Interviewer: The target is acyl-homoserine-lactone synthase from Aeromonas salmonicida: MLVFKGKLKEHPRWEVENELYRFRNRVFSDRLGWDVESHRGLEQDSFDTPDTHWVLIEDEEGLCGCIRLLSCAQDYMLPSIFPTALAGEAPPRSSDVWELTRLAIDANRAPRMGNGVSELTCVIFREVYAFARAKGIRELVAVVSLPVERIFRRLGLPIERLGHRQAVDLGAVRGVGIRFHLDERFARAVGHPMQGEYADARELVTE

The starting design is a 72-residue minibinder: SKNYLSEESIKRLKEYYEIIDKGLKDEESKKDAKQAYENILEVAKNPDKYSKKELQITVQLYLQILFILFAN

This is the structural model for those sequences.
Amino acid sequence: MLVFKGKLKEHPRWEVENELYRFRNRVFSDRLGWDVESHRGLEQDSFDTPDTHWVLIEDEEGLCGCIRLLSCAQDYMLPSIFPTALAGEAPPRSSDVWELTRLAIDANRAPRMGNGVSELTCVIFREVYAFARAKGIRELVAVVSLPVERIFRRLGLPIERLGHRQAVDLGAVRGVGIRFHLDERFARAVGHPMQGEYADARELVTE
Amino acid sequence: SKNYLSEESIKRLKEYYEIIDKGLKDEESKKDAKQAYENILEVAKNPDKYSKKELQITVQLYLQILFILFAN
């Protein structure tokens, strides 16, 4: 099991960019039939730029999971797509604040976990923490549904609702904008939930 | 046709709901997930009222629950 963190052009395999967009298309579009902007089976949006960063989890069969990281010094989804989730707070505009988006896991390959969170999701968040610390990121933001917020709180992730802290309608789902504090509580929450096949994930060299 | 989702997609969405409902541990979250599932079906059945973009955004947030859970 391998982990990649960085920009796609830094990945050791030149094919990975198309593999990622096909993986996203398989997870989000093909199974639910709403495609139309895909480029022949590729799922992308305007936030997929050369400066976009990723955490990718890979095995011998290909991509297993991903999450997208967007610098808040550039365009990102919260103010552009989900402005009500700011709840009256000014959007962060700093290179030391980043947004987590587009968590995706191949449902057929994720082992079940007894703590209410998938092992692969825990690996992804642990690697996000490591990336953020190494890059000098001070804070993460995300838009989440209310059930996801409650799961994060039960895990002990250090989250805080943005602005007036009220839940909002995000299309047909109720949700919130949140921030994560990148401190010892975050590290503890993601440090030991790992059991089974993903516990020994190895980092891909980026260079 | 007047539905954003095929019959197969609707069936799969229901299967995801059952996994989510079984995996969530508190009644308040189960209610939120049920409401989200029902709202997705309403959006899908009413393309005259809702944009396809709204459906896509809503389903992404809904699937986030599934991806985080995958247990029990």

Where do they meet?

Designer: The binder's third helix lies along a largely hydrophobic surface that includes target Phe28, Trp34, Phe82, Leu103 and Ile151. Its second helix offers acidic side chains to target Arg150. All structures and binding effects here are computed, not measured. Mutated positions are always the binder's, and the partners they touch are the target's.

Interviewer: What does p.Gln56Ile + p.Ile57Met + p.Leu61Tyr do?

Designer: Gln56 touches Trp34, while Ile57 and Leu61 share Phe82. Predicted binding is essentially unchanged, so the starting design remains the baseline. The replacements keep those partners, which may explain the tolerance.

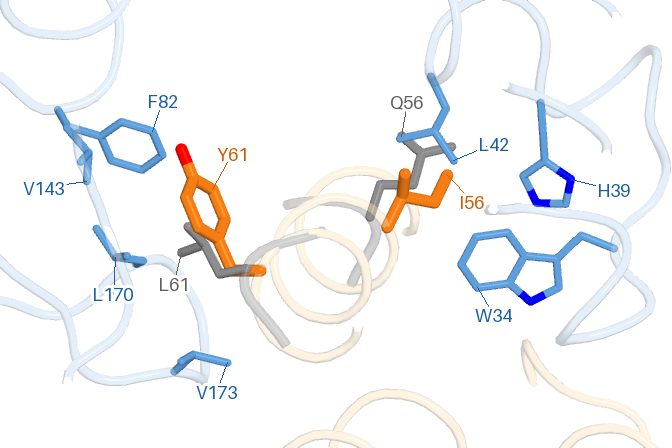
Binder p.Leu61Tyr + p.Gln56Ile, with old side chains gray, new ones orange, and target residues including Trp34 and Phe82 blue. Here and below, any dashes link polar atoms that lie close in one sampled model; a bond that most other predictions lack is treated as absent in the text.

Interviewer: And p.Glu28Tyr + p.Leu63Phe + p.Ile65Asn?

Designer: Glu28 pairs with Arg150, Leu63 touches Phe28 and Leu32, and Ile65 meets Pro147. Predicted affinity is much lower. No reliable pose emerges, so lost charge pairing and disturbed packing are only possible causes.

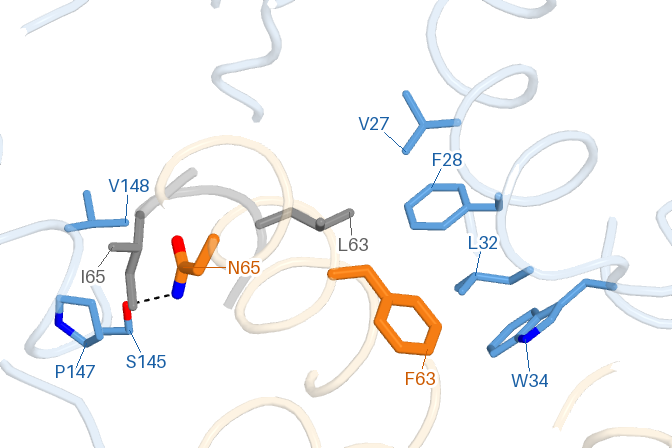
Binder p.Leu63Phe + p.Ile65Asn with target Phe28, Leu32 and Pro147.

Interviewer: What about p.Ser9Thr + p.Leu63Trp + p.Leu69His?

Designer: Ser9 hydrogen-bonds to Leu32's backbone, Leu63 contacts Phe28, and Leu69 rests on Ile151. The set is predicted to be strongly deleterious. The binder's placement is uncertain, though these hydrophobic spots may suit leucine better than rings.

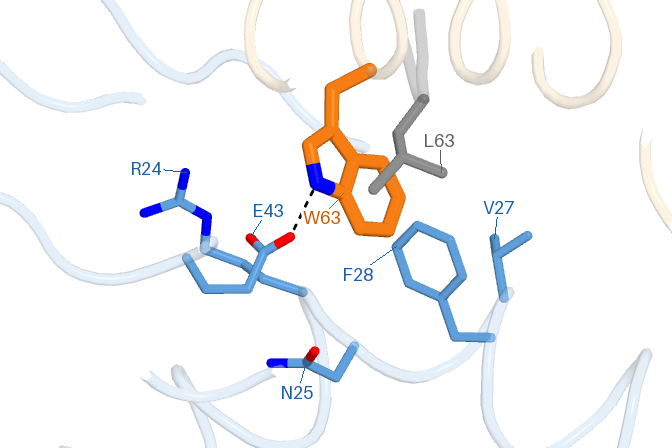
Binder p.Leu63Trp, old binder overlaid on the new pose, with target Val27 and Phe28.

Interviewer: How does p.Phe67Tyr + p.Phe70Asn + p.Ala71Leu fare?

Designer: Phe67 nestles among Val27, Phe28 and Leu103, Phe70 touches Ala107, and Ala71 grazes Arg112. This round is predicted to be neutral and is set aside. Tyr67 and Asn70 add hydrogen bonds, perhaps offsetting lost hydrophobic packing.

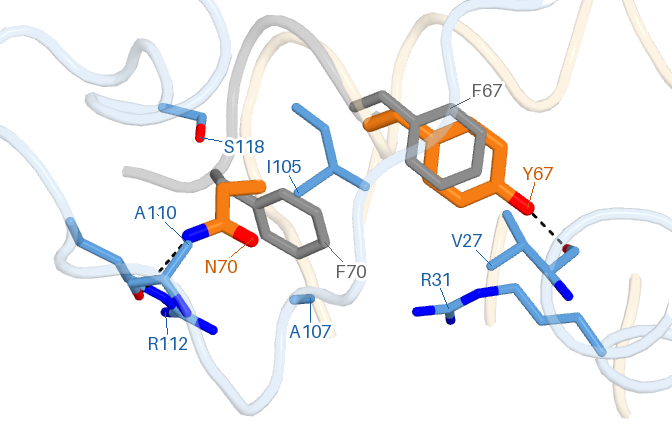
Binder p.Phe67Tyr + p.Phe70Asn with target Val27, Ala107 and Arg112.

Interviewer: And p.Gln56Phe + p.Gln64Tyr + p.Phe70Gln?

Designer: Gln56 meets Trp34, Gln64 hydrogen-bonds to Val143's backbone, and Phe70 touches Ala107. Predicted binding is sharply reduced. Without a trustworthy pose, contacts cannot say why.

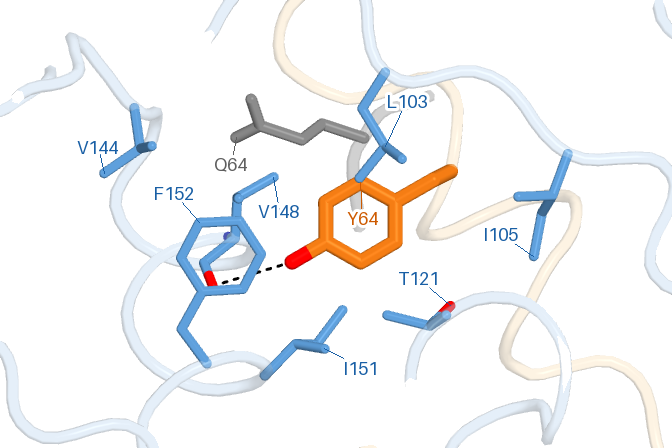
Binder p.Gln64Tyr with target Leu103, Val144 and Val148.

Interviewer: What happens with p.Gln60Tyr alone?

Designer: Gln60 lies against Phe28. The mutation is predicted to destabilize the complex greatly. Tyr60 reaches Met77, Phe82 and Arg102, but the binder shifts and its Asp26 loses a salt bridge to Arg154. This baseline apparently accommodates the ring poorly.

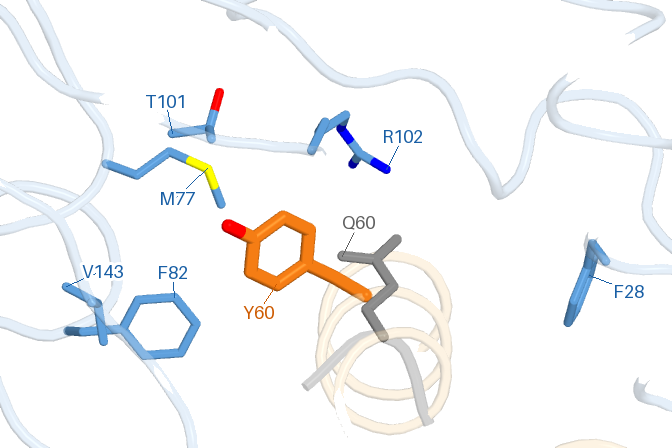
Binder p.Gln60Tyr with target Phe28, Met77, Phe82 and Arg102.

Interviewer: How about p.Ser9Ile + p.Leu24Thr + p.Gln56Trp?

Designer: Ser9 hydrogen-bonds to Leu32, Leu24 skims Pro147 and Ile151, and Gln56 contacts Trp34. The variant is far inferior by the score. Trp56 adds Met77, Ile9 loses the hydrogen bond, and the binder moves, possibly to make room for the larger side chains.

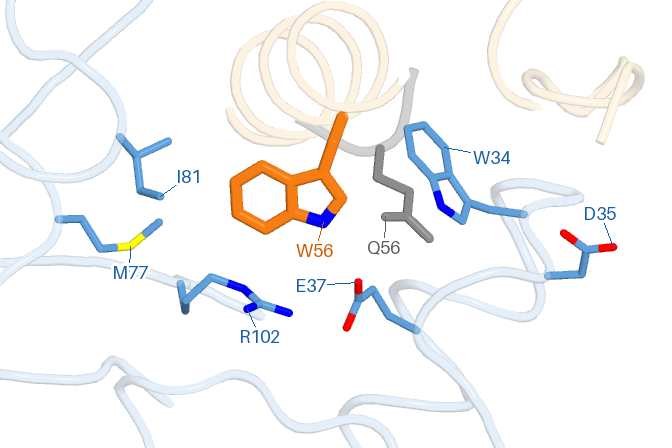
Binder p.Gln56Trp with target Trp34 and Met77.

Interviewer: And p.Lys25Leu + p.Ile68Val + p.Phe70Gly?

Designer: Lys25 grazes Arg154, Ile68 sits among Leu103, Val148, Ile151 and Phe152, and Phe70 touches Ala107. Predicted affinity is higher, and this becomes the baseline. Leu25 lies against Asn115 and Arg154, Val68 keeps those hydrophobic partners, and binder Asn72 gains hydrogen bonds to Arg31 and Asn108. Less charge repulsion and a more flexible tail may help, but no mutation is isolated.

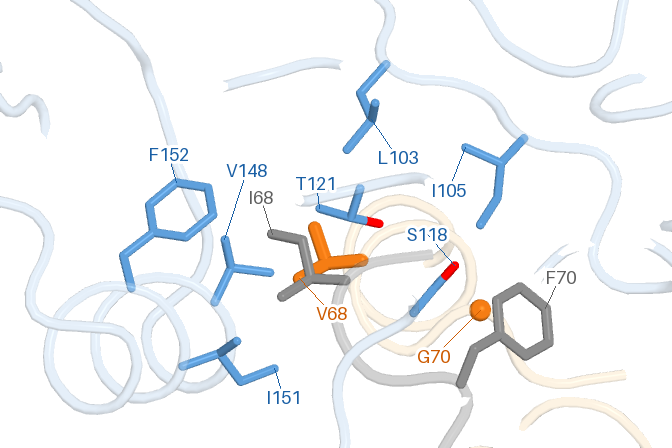
Binder p.Ile68Val + p.Phe70Gly with target Leu103, Ser118 and Ile151.

Interviewer: What comes of p.Leu13Val + p.Glu28Gln + p.Gln60Met?

Designer: Leu13 brushes Leu32, Glu28 pairs with Arg150, and Gln60 now hydrogen-bonds to Arg102. Predicted affinity is similar, so the baseline stays. Met60 meets Leu42 and Phe82. Binder Asp26 takes up a salt bridge to Arg150, perhaps replacing the one Gln28 cannot make.

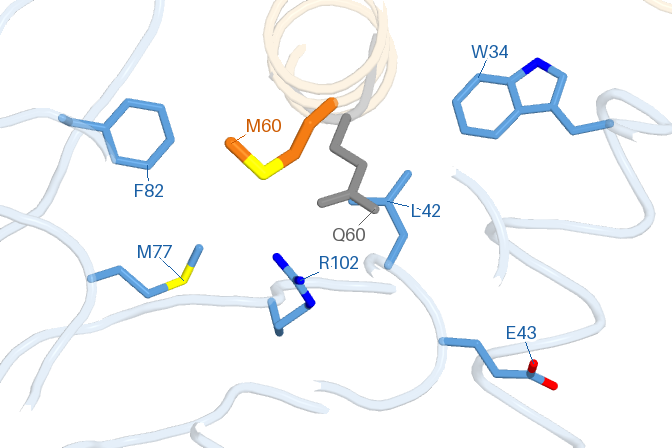
Binder p.Gln60Met with target Leu42, Phe82 and Arg102.

Interviewer: And p.Leu25Tyr + p.Ile65Phe + p.Gly70Tyr?

Designer: Leu25 contacts Arg154, Ile65 rests on Pro147 and Val148, and Gly70 has only glancing contacts. Predicted binding is greatly reduced. Tyr25 loses steady contact and the binder shifts, although Phe65 and Tyr70 find partners. The added bulk may not fit the previous pose.

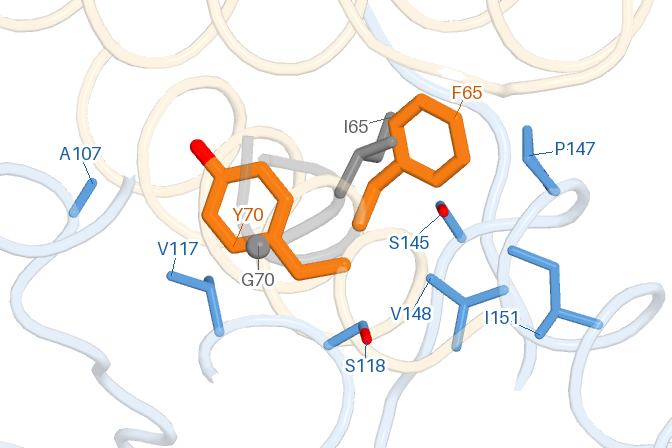
Binder p.Ile65Phe + p.Gly70Tyr with target Ala107, Pro147 and Val148.

Interviewer: What about p.Asp32Glu + p.Thr58Val + p.Val68Thr?

Designer: Asp32 pairs with Arg150, Thr58 touches Ala172, and Val68 occupies the patch around Ile151. The predicted effect is neutral, and nothing carries forward. Glu32 switches its salt bridge to Arg174, while the other swaps probably preserve enough shape to keep packing.

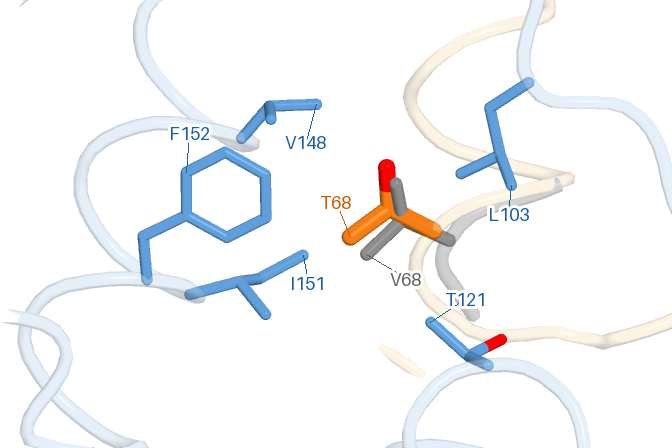
Binder p.Val68Thr with target Thr121, Val148 and Ile151.

Interviewer: How does p.Ser29Val + p.Tyr62Phe + p.Asn72Arg compare?

Designer: Ser29 hydrogen-bonds to Arg150, Tyr62 grazes Val173, and Asn72 hydrogen-bonds to Arg31 and Asn108. Predicted affinity is far lower. Those bonds disappear and Arg72 sits near target Arg31, so charge repulsion may compound the loss.

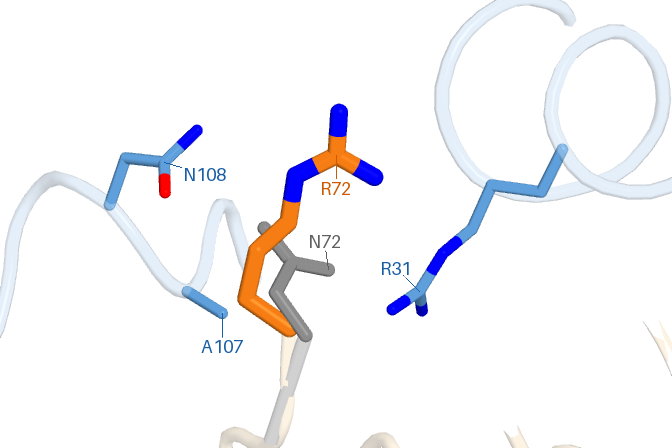
Binder p.Asn72Arg with target Arg31, Ala107 and Asn108.

Interviewer: What does p.Ala36Tyr do?

Designer: Ala36 scarcely reaches Ala172 and Val173. The mutation is predicted to stabilize the complex and joins the baseline. Tyr36 lies against Pro147, Val173 and Arg174 and hydrogen-bonds to Arg174's backbone. It likely fills space that alanine leaves empty, with a polar tip to anchor the ring.

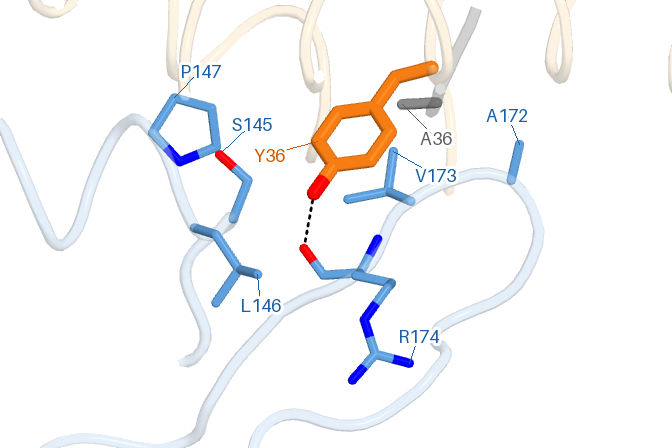
Binder p.Ala36Tyr with target Pro147, Val173 and Arg174.

Interviewer: And p.Lys53Arg + p.Thr58Ser + p.Gln60Tyr?

Designer: Lys53 has no consistent partner, Thr58 touches Ala172 and Val173, and Gln60 meets Phe28 and Arg102. Predicted binding is about unchanged, so the baseline holds. Ser58 loosens its contacts, while Tyr60 meets Met77 and Phe82 and hydrogen-bonds to Arg102's backbone. Given its earlier cost, this tyrosine seems to depend on the surrounding sequence.

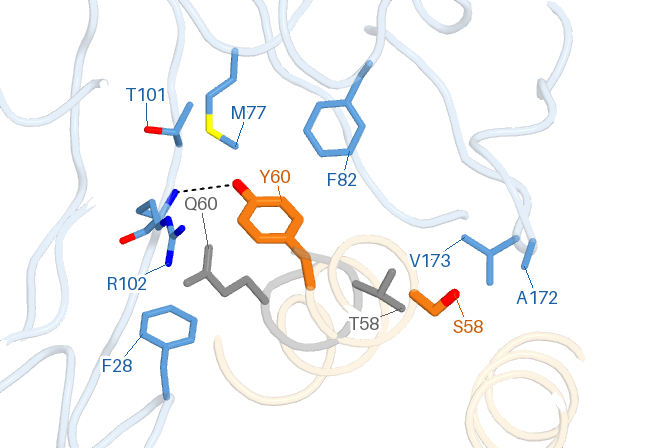
Binder p.Gln60Tyr + p.Thr58Ser with target Phe82, Arg102 and Ala172.

Interviewer: What about p.Thr58Ser + p.Gln60Tyr + p.Leu66Tyr?

Designer: Thr58 and Gln60 start with those same partners, and Leu66 has no stable contact. The combination is predicted to be slightly beneficial and becomes the baseline. Ser58 and Tyr60 behave much as before, and Tyr66 reaches Ala107. That contact may help, but the two rounds also differ at position 53.

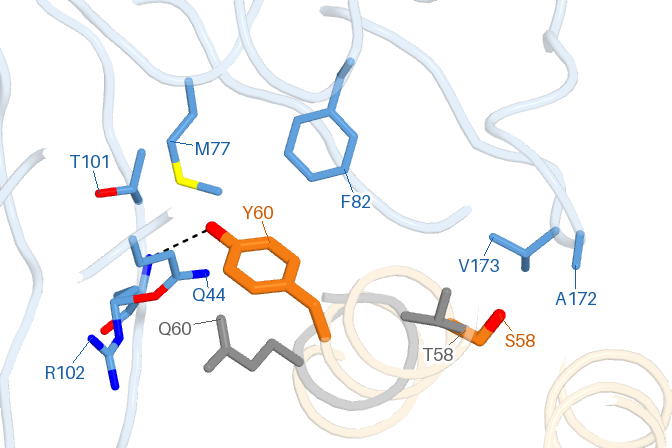
Binder p.Gln60Tyr + p.Thr58Ser with target Met77, Arg102 and Val173.

Interviewer: And p.Ser9Thr + p.Ile65Val + p.Phe67Tyr?

Designer: Ser9 hydrogen-bonds to Leu32 and Gly33, Ile65 covers Ser145, Pro147 and Val148, and Phe67 sits among Phe28, Leu103 and Ile105. Predicted affinity hardly changes, and the baseline stays. The binder shifts and Val65 keeps only Pro147, but Tyr67's hydrogen bonds to the backbone of Arg24 and Asn25 may compensate.

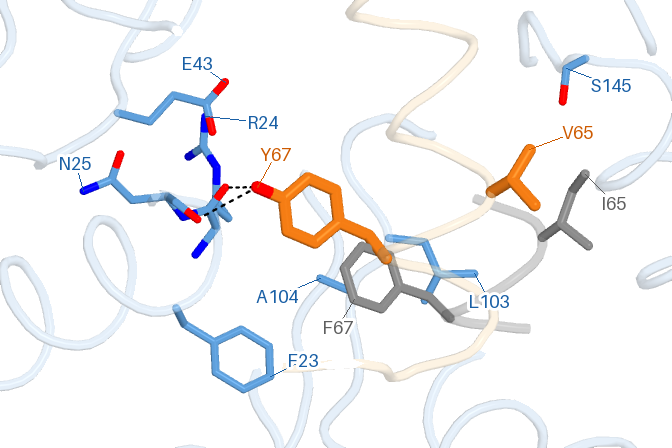
Binder p.Phe67Tyr + p.Ile65Val with target Arg24, Asn25 and Ser145.

Interviewer: How does p.Val59Asn + p.Gln64Leu + p.Ile65Phe fare?

Designer: Val59 touches Trp34, Gln64 hydrogen-bonds to the backbone of Val143 and Ser145, and Ile65 rests on Pro147. By the score, the variant is far inferior. All three replacements still touch the target, but leucine cannot make glutamine's hydrogen bonds, which plausibly contributes.

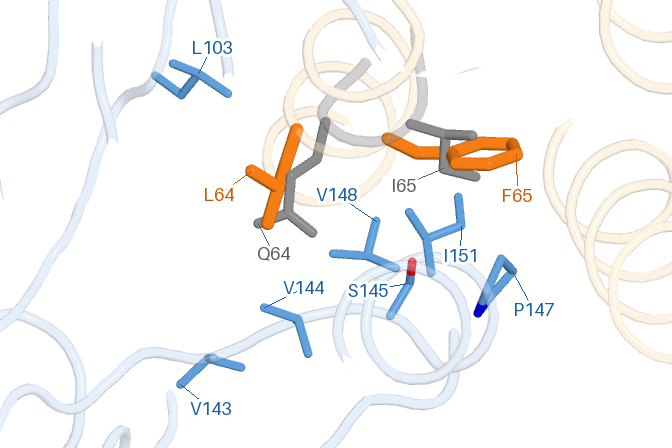
Binder p.Gln64Leu + p.Ile65Phe with target Val143, Ser145 and Pro147.

Interviewer: Which design ranks highest overall?

Designer: The one carrying p.Lys25Leu + p.Ala36Tyr + p.Thr58Ser + p.Gln60Tyr + p.Leu66Tyr + p.Ile68Val + p.Phe70Gly. It has a confidently modelled interface and much higher predicted affinity than the start: SKNYLSEESIKRLKEYYEIIDKGLLDEESKKDAKQYYENILEVAKNPDKYSKKELQISVYLYLQIYFVLGAN

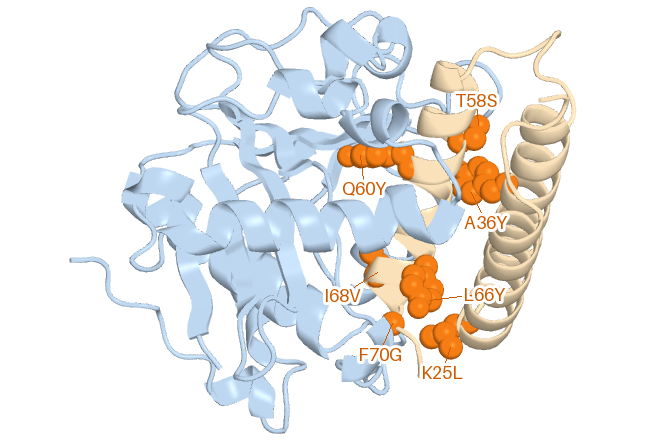
The whole complex, target pale blue and binder pale orange, with side chains that differ from the start as orange spheres.

Interviewer: What does this target want from a binder?

Designer: The predictions favor a hydrophobic face on the third helix: Leu63 and Phe67 against target Phe28, a branched aliphatic residue at 65 against Pro147, and Val68 and Leu69 against Ile151. Within that face, they favor keeping polar Gln64 to bond with the target's backbone.

On the second helix, Tyr36 has the clearest individual support, while Glu28, Ser29 and Asp32 complement target Arg150. Leucine at 25 and glycine at 70 are favored as part of a set, and tyrosine at 60 suits only some backgrounds.

The predictions disfavor aromatic rings at binder positions 56, 63 and 65, replacing Gln64, and a positive charge at 72 beside target Arg31. Each of these warnings comes from combined mutations, so the individual causes remain inferences.